# A minibinder on the surface of an NlpC/P60 protein

The surface covered in this study belonged to an NlpC/P60 family protein from Ammoniphilus. It was made largely of loops and short stretches of helix, with exposed backbone, several arginines and a cluster of aromatic rings. A helical minibinder of 94 residues lay across it.

Target sequence: MKKLLKLTLASIVFSTTIFGFTTNISANTGSTSSSLQSAQITSTTQNVRSNIIRTGHRFLGVPYRLGAEYETSRRFDCSSFTQYVYKRNGISLPRGARAQYNHGVKVARNDLRPGDLVFFSTKATLKYSRYSVKRIGHVGIYAGKNRVLHTYGKGGVKYNTMSSGWWDKHYVGAVRVIR

Starting binder sequence: NDLLKPVSVQHVLDTLEERMDQAKSQDLEGGEGEGEDDPEFDKKMKKVLKQFKDKLKNKKTLIKKEANKLRELWGDALTKKDPTKFLEYLNSIQ

A model of the two together, with the target as the first chain:
Amino acid sequence: MKKLLKLTLASIVFSTTIFGFTTNISANTGSTSSSLQSAQITSTTQNVRSNIIRTGHRFLGVPYRLGAEYETSRRFDCSSFTQYVYKRNGISLPRGARAQYNHGVKVARNDLRPGDLVFFSTKATLKYSRYSVKRIGHVGIYAGKNRVLHTYGKGGVKYNTMSSGWWDKHYVGAVRVIR
Amino acid sequence: NDLLKPVSVQHVLDTLEERMDQAKSQDLEGGEGEGEDDPEFDKKMKKVLKQFKDKLKNKKTLIKKEANKLRELWGDALTKKDPTKFLEYLNSIQ
């Protein structure tokens, strides 16, 4: 299963690299195949987004440890989880939630798509201005349907609803790192 | 080798500070999380950050292996409330 998943992710990464035309969309703007190019780019992007969620889902229950790197500990903290999942899908993220927020393109909450990074305050960060990056204390992966896939505390990697409760109240913002 | 690539000392410091906030909020859901402030431990760890800054004041970068180890030991120090191993490693860096 791990070997098969690695090969699948590698194939998708190579497809994304081979179809690196997400950066080359404009190369075909004057051709009769522009709409086909756009459809292929959209389909490839949706595949990357679903593969990110599927990759993260395979780690359900992996324990949380502050400061952990998965490669050496087989545990995650919030931003090493996102970093590792995205790396397996060909996307490099910096280490740290606040650095990840500054890495992507800002996304309105109503425009969230699976694979966007979502960011939250915590009790300890409420003392910072809501406009400061220090307000961010936690990061997760938007999994669609108003859910976050992330890791914290007991239970390790898990889903939580963003429709109400803690993760709704503590929502700070989102960034997009998938084109 | 990727472990020899440079990492900004400022980025490492930013990560250490972020993790101080995260250690206070390890149970993020609910009002009964890690609730009580530990001002004496907080004060101790701020002094440890000052030692980090002083030790590395003449460096712009660390190699990635060193940066990773410092960040790992910092997490352990925050969890176990014991910065001894972090300080030992910090003091070993040239």

All structures and binding effects described here were computed, and none was measured. Each variant was made from, and compared with, the best design so far, called the baseline.

## The aromatic cluster and the third helix

E29P left predicted affinity about the same. In the loop after the binder's first helix, Glu29 had hydrogen-bonded to target Tyr152 and rested against Trp166. Proline gave up the hydrogen bond but touched both rings and Trp167, so nonpolar contact may have offset the loss. The change was not kept.

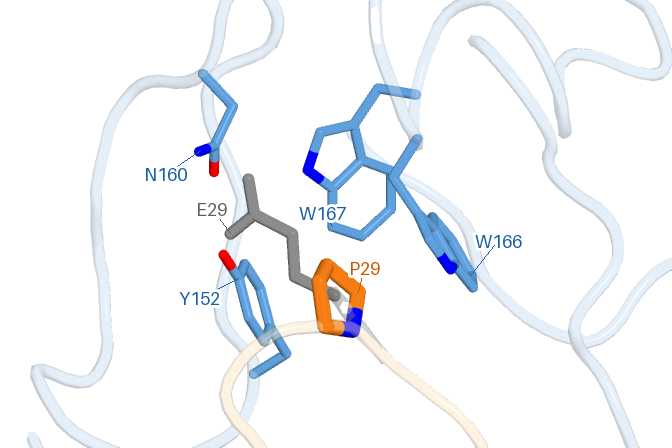
E29P near target Tyr152, Trp166 and Trp167, with the old side chain gray, the new one orange and target residues blue. The close-ups each come from a single predicted structure, whose polar contacts are dashed; only those that persist from model to model count as bonds in the text.

Following L28Y, modelled binding was essentially unaltered. Leu28, in the same binder loop, lay against target Thr122, Tyr152, Trp166 and Trp167, and tyrosine met the same partners. The site apparently accepted either an aliphatic or an aromatic group, and leucine stayed.

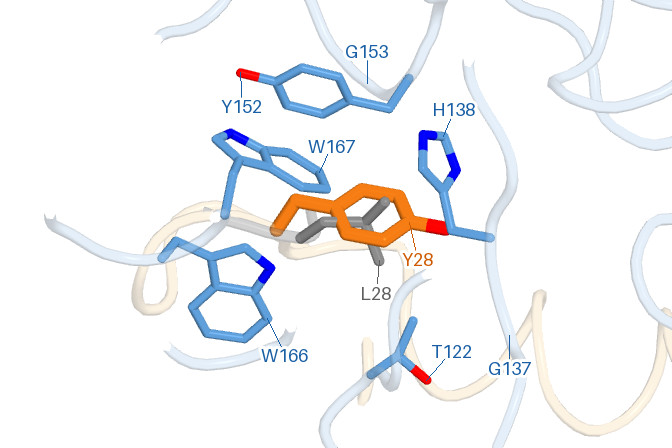
L28Y beside target Thr122, Tyr152, Trp166 and Trp167.

Variant R71Y was predicted to bind more tightly than the baseline. Arg71, on the binder's third helix, had only grazed target Arg95, whereas tyrosine settled against it. Exchanging a positive charge for a ring plausibly removed repulsion and gave the target arginine a flat surface to lie on. Binder Asn68 and Glu72 also gained contact with target Glu69, with Glu72 hydrogen-bonding to its backbone. This variant became the baseline.

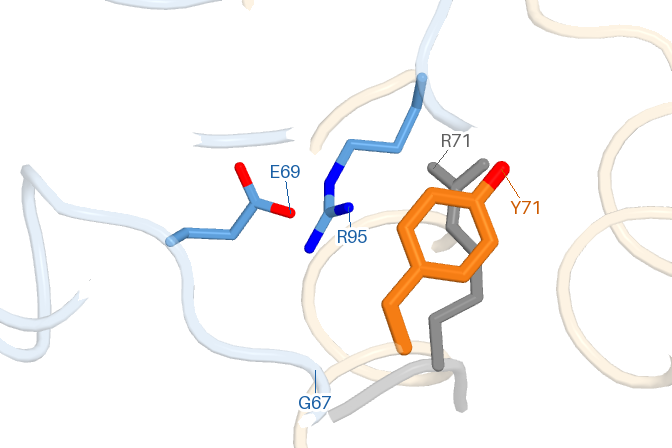
R71Y with target Gly67, Glu69 and Arg95.

## The first helix and its neighbors

With E18M and Y71Q together, predicted affinity was severely compromised. Glu18, on the binder's first helix, had nestled against target Gly96, Ala97 and Arg98 and hydrogen-bonded to the backbone of the last two. Methionine offered no comparable polar group, and glutamine removed the binder's ring from target Arg95. The variant could not be placed reliably on the target, and the loss could not be apportioned between the changes. Both were discarded.

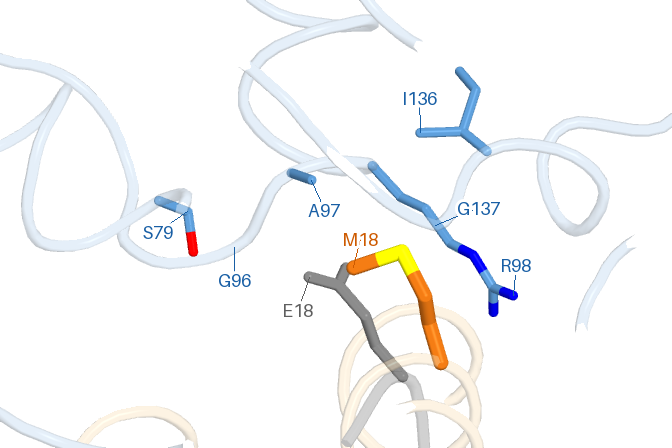
E18M at target Gly96, Ala97 and Arg98.

After H11Q, computed binding stayed about level. His11, earlier in the binder's first helix, had touched target Pro94 and Ala99 and hydrogen-bonded to the backbone of Arg95. Glutamine merely brushed Pro94 and Arg95, which suggested that the histidine's contacts contributed little. The baseline was retained.

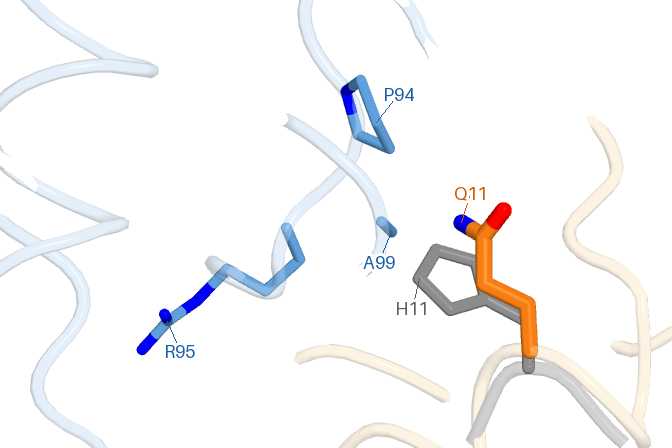
H11Q near target Pro94, Arg95 and Ala99.

The variant combining E18M and E72T was expected to bind far more weakly than the baseline. Besides giving up the backbone-binding Glu18, it shortened binder Glu72, which had hydrogen-bonded to target Thr72 and the backbone of Glu69. No trustworthy bound arrangement emerged, and the pair was dropped. E18M was common to this variant and the earlier one that could not be placed, though it had not been tested alone.

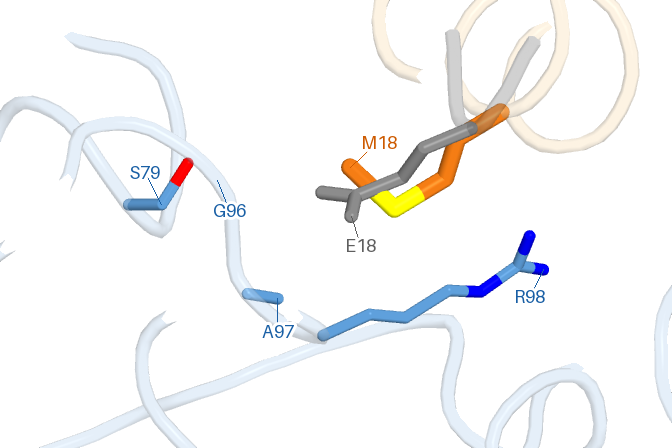
E18M with target Ser79, Gly96, Ala97 and Arg98.

Predicted affinity for H11W with Y71Q fell sharply. Binder Trp11 covered target Pro94, Arg95 and Ala99 but lacked the histidine's backbone hydrogen bond. Binder Gln71 still reached target Arg95, yet the contacts with target Glu69 that had arrived with Tyr71 disappeared. The ring may have helped seat the third helix, although the bulk of tryptophan could also have been responsible. Neither change was kept.

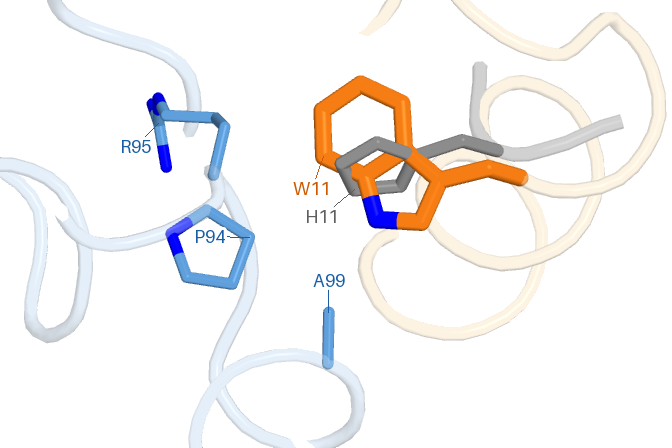
H11W beside target Pro94, Arg95 and Ala99.

Following E17M and A23S, modelled binding was much as before. Both positions lay in the binder's first helix, at the margin of the interface. Glu17 had skimmed target Arg98 and methionine found no lasting partner, while serine, like Ala23, only grazed target Leu66. Little contact was at stake, and the baseline stood.

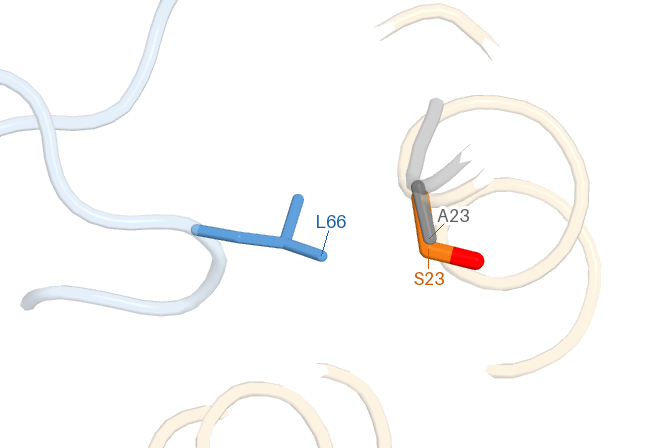
A23S next to target Leu66.

The variant carrying T15W and E29F was predicted to be on par with the baseline. Thr15, on the binder's first helix, had scarcely reached target Arg95, while tryptophan lay against both Arg95 and Gly67. In this baseline, binder Glu29 hydrogen-bonded to target Tyr152, Asn160 and Trp167 and touched Trp166, whereas phenylalanine met only Tyr64 and Tyr152. Binder Arg19 lost its salt bridge to target Asp77 but also its unfavorable closeness to Arg95, and binder Gln22 left target Leu66. Gains and losses may have cancelled, and the pair was not adopted.

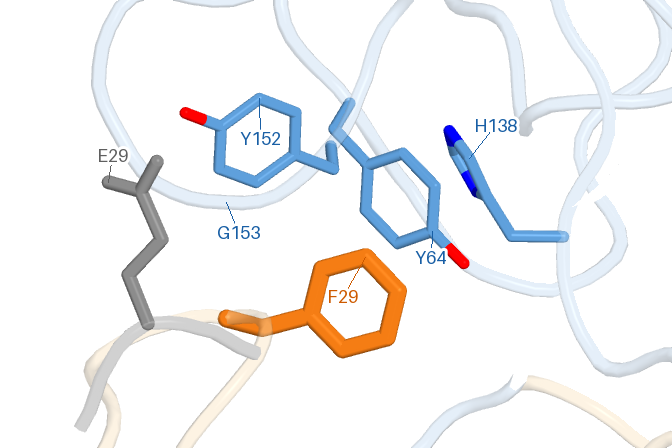
E29F near target Tyr64 and Tyr152, with the old binder laid onto the new pose.

For E18Q, predicted affinity was greatly reduced. Glutamine nearly matched the shape of binder Glu18, yet no dependable complex was obtained. A carboxylate can accept hydrogen bonds through both oxygens, and its charge suits the backbone NH groups of target Ala97 and Arg98. The neutral amide probably could not fill that role, an explanation that also fitted both methionine variants. Glu18 remained.

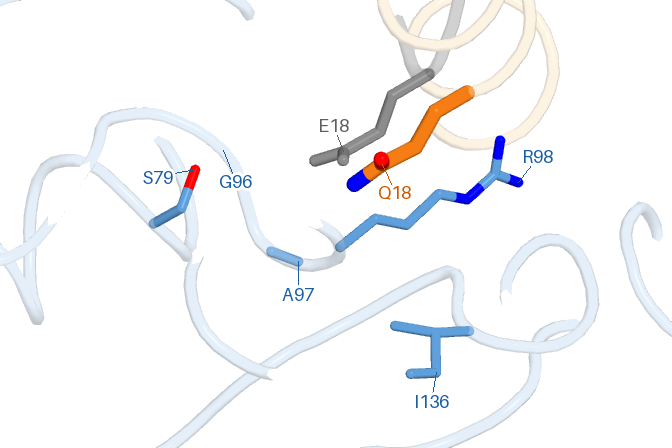
E18Q facing target Gly96, Ala97 and Arg98.

Following D21R and L78A, computed binding dropped steeply. Binder Asp21, a helical turn beyond Glu18, had formed a salt bridge with target Arg98, hydrogen-bonded to Tyr128 and touched Thr125. Arginine reversed that charge, while alanine trimmed the third-helix leucine that had covered target Leu66. Either change might explain why the binder found no reliable position, and both were set aside.

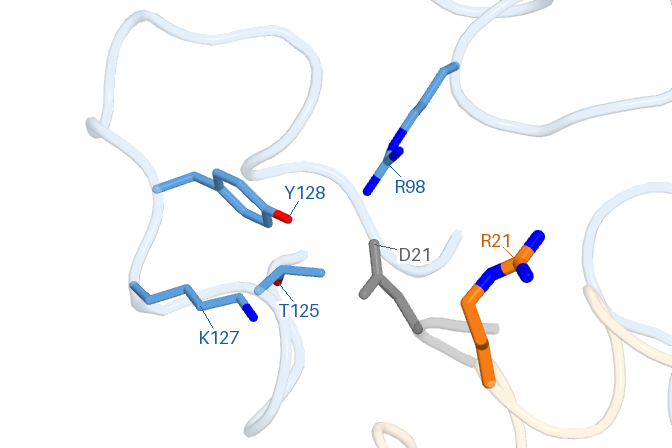
D21R with target Arg98, Thr125, Lys127 and Tyr128.

## The binder loop and surrounding positions

The variant with T15V and D27P was predicted to bind more tightly than the baseline. Binder Val15 rested on target Arg95, which threonine had hardly touched. In the binder loop, Asp27 had lacked a steady partner, but proline fitted against target Thr122, His138, Tyr152, Trp166 and Trp167. Its compact ring suits aromatic faces and may also have stiffened the loop.

Nearby, binder Gln26 gained a hydrogen bond and close contact with target Tyr64, while binder Ser25 and Leu28 eased away from target Thr122 and binder Gln22 left target Leu66. The proline brought the larger change in contacts, but neither substitution was tested alone. Both entered the baseline.

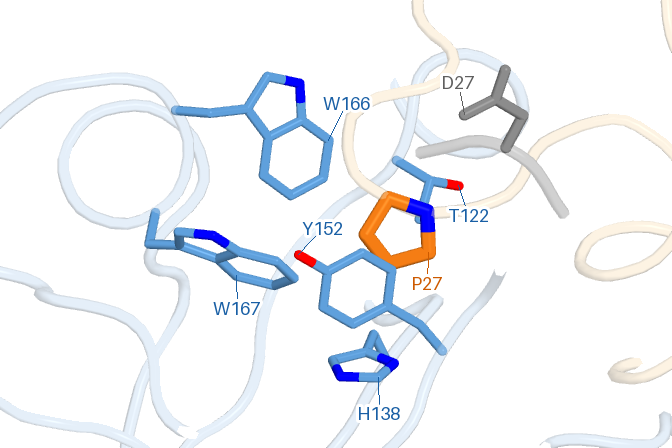
D27P among target Thr122, His138, Tyr152, Trp166 and Trp167, with the old binder laid onto the new pose.

T84K left predicted affinity essentially unaltered. Neither threonine nor lysine at this site on the binder's fourth helix made steady contact with the target. A salt bridge appeared elsewhere, between binder Asp76 and target Arg65, without evident benefit. The change was not carried forward.

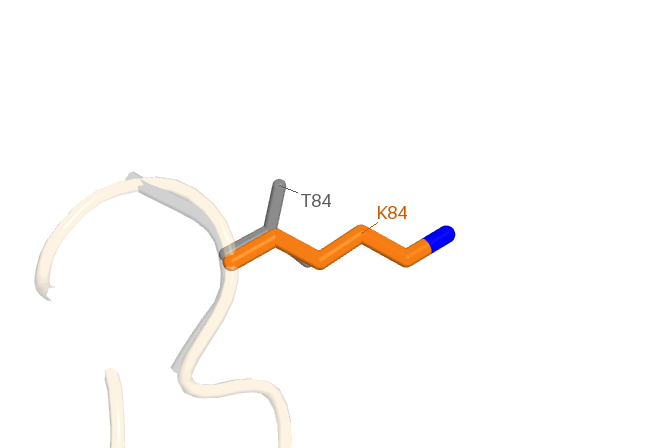
T84K, with no target residue close enough to be drawn.

Following Q26Y and P27W, modelled binding was reduced. Binder Tyr26 lost the glutamine's hold on target Tyr64 and only brushed Tyr152. Binder Trp27 kept none of the proline's contacts, and binder Leu28 slipped off target Tyr152. Larger rings did not appear to fit the aromatic cluster from these positions, and the baseline was kept.

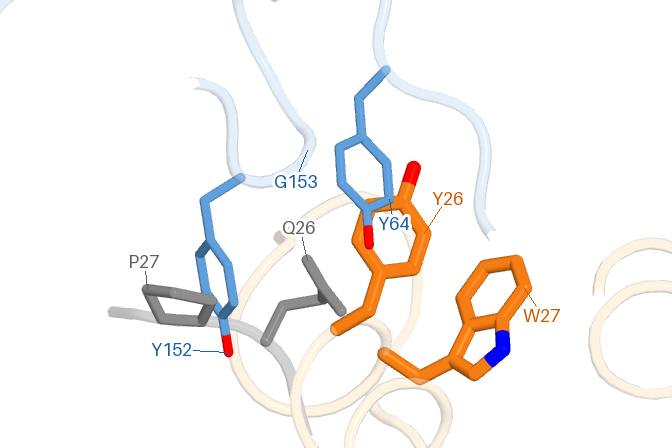
Q26Y and P27W near target Tyr64, Tyr152 and Gly153, with the old binder laid onto the new pose.

The variant pairing P27K with N68D was expected to bind more loosely than the baseline. Binder Lys27 found no lasting partner, binder Leu28 left target Tyr152 and Trp166, and binder Gln26 lost its hydrogen bond to target Tyr64. Some contacts formed instead, including binder Gln26 with target Tyr152. On the third helix, Asp68 still touched target Glu69, as asparagine had, but now set like charges together. Both the shifted loop and that repulsion could have contributed, and the pair was rejected.

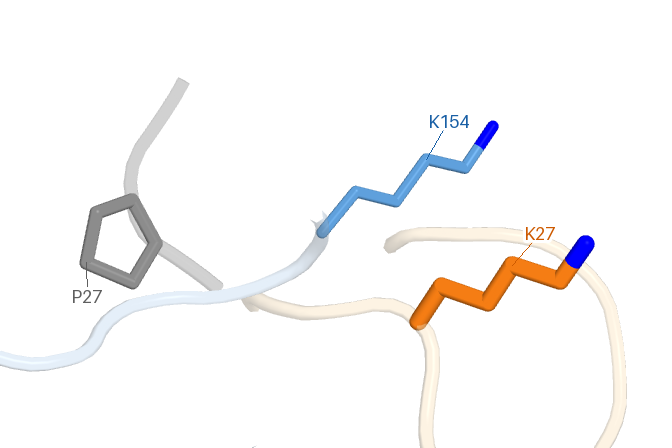
P27K with target Lys154, the old binder laid onto the new pose.

Predicted affinity for K24D with S25A was compromised. At the end of the binder's first helix, aspartate removed the like-charge pairing of Lys24 with target Lys127 but formed no steady contact. Binder Ala25 touched target Thr122 and Ala124, yet could not make the serine's hydrogen bonds to Thr122 and the Ala124 backbone. Binder Leu28 also left the target's aromatic cluster. The hydroxyl may have positioned the loop, although the pair did not isolate its effect. Neither change was retained.

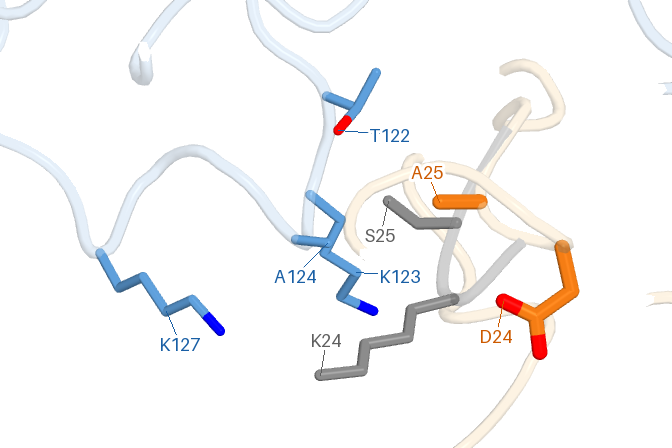
K24D and S25A beside target Thr122, Lys123, Ala124 and Lys127.

After P27Q and E72N, computed binding was weaker. Binder Gln27 abandoned the aromatic cluster and just grazed target Gly153, while binder Gln26 and Leu28 loosened from target Tyr64 and Trp166, respectively. Binder Asn72 kept a backbone hydrogen bond with target Gly67 and gained a bond to Arg65, but lost the glutamate's bonds to Glu69 and Thr72. The baseline stayed. Every replacement of Pro27 had now lost its contacts, though always alongside a second change.

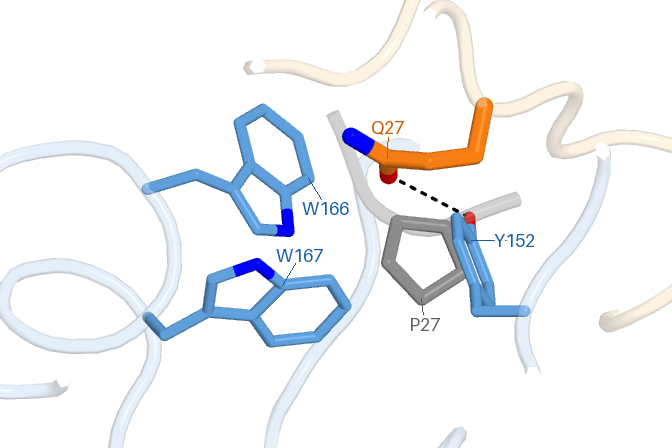
P27Q near target Tyr152, Trp166 and Trp167, with the old binder laid onto the new pose.

Variant L78I was predicted to bind less tightly than the baseline. Isoleucine, like binder Leu78, lay against target Leu66, so the local contacts did not explain the decline. Farther away, binder Glu34 gained a salt bridge to target Lys123, but binder Gln26 lost its hydrogen bond to target Tyr64 and binder Leu28 left target Tyr152 and Trp167. Branching closer to the backbone may have altered how the binder sat. Leucine was retained.

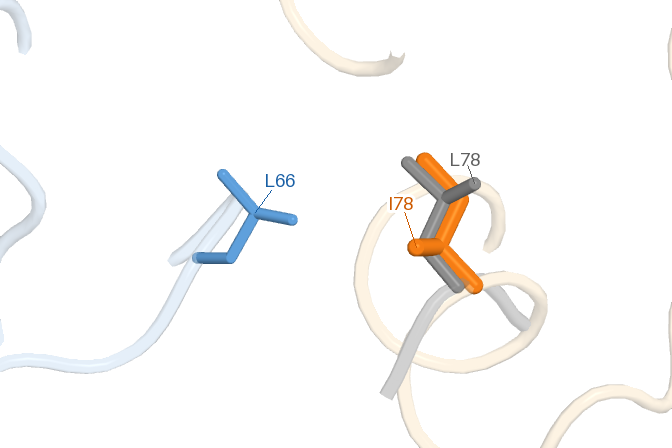
L78I against target Leu66.

## The interface as a whole

The best design carried T15V, D27P and R71Y. It was predicted to bind far better than the starting binder, and its interface was modelled with confidence.

Final binder sequence: NDLLKPVSVQHVLDVLEERMDQAKSQPLEGGEGEGEDDPEFDKKMKKVLKQFKDKLKNKKTLIKKEANKLYELWGDALTKKDPTKFLEYLNSIQ

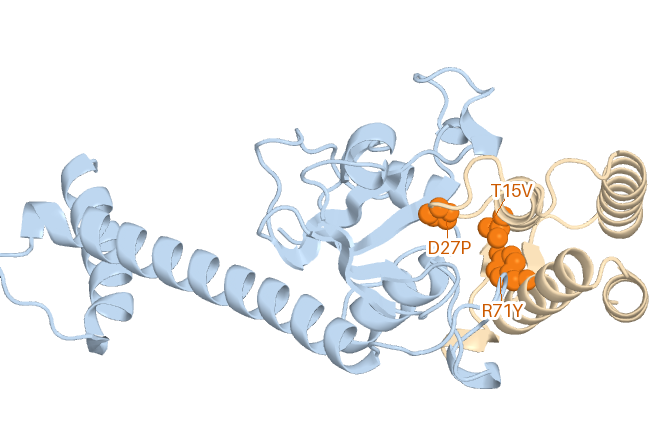
The final complex, with the target pale blue, the binder pale orange and side chains that differ from the start shown as orange spheres.

The predictions most clearly favored a carboxylate at binder position 18, facing the backbone of target Ala97 and Arg98. They also favored tyrosine over arginine at binder position 71, beside target Arg95, and leucine over isoleucine at binder position 78, against target Leu66.

Support for the other positions came from paired changes and was less certain. It pointed to proline at binder position 27 in the target's aromatic cluster, with Leu28 or a tyrosine alongside, and to binder Val15 against target Arg95. It also favored keeping binder Asp21 opposite target Arg98, and the hydrogen bonds of binder Ser25, Gln26 and Glu72. Binder positions 17, 23, 29 and 84 tolerated the changes tried, and position 11 accepted glutamine.

The predictions argued against neutralizing binder Glu18, placing positive charge beside target Arg95 or Arg98, placing an acid at binder position 68 beside target Glu69, and exchanging binder Pro27 for a bulky or flexible side chain.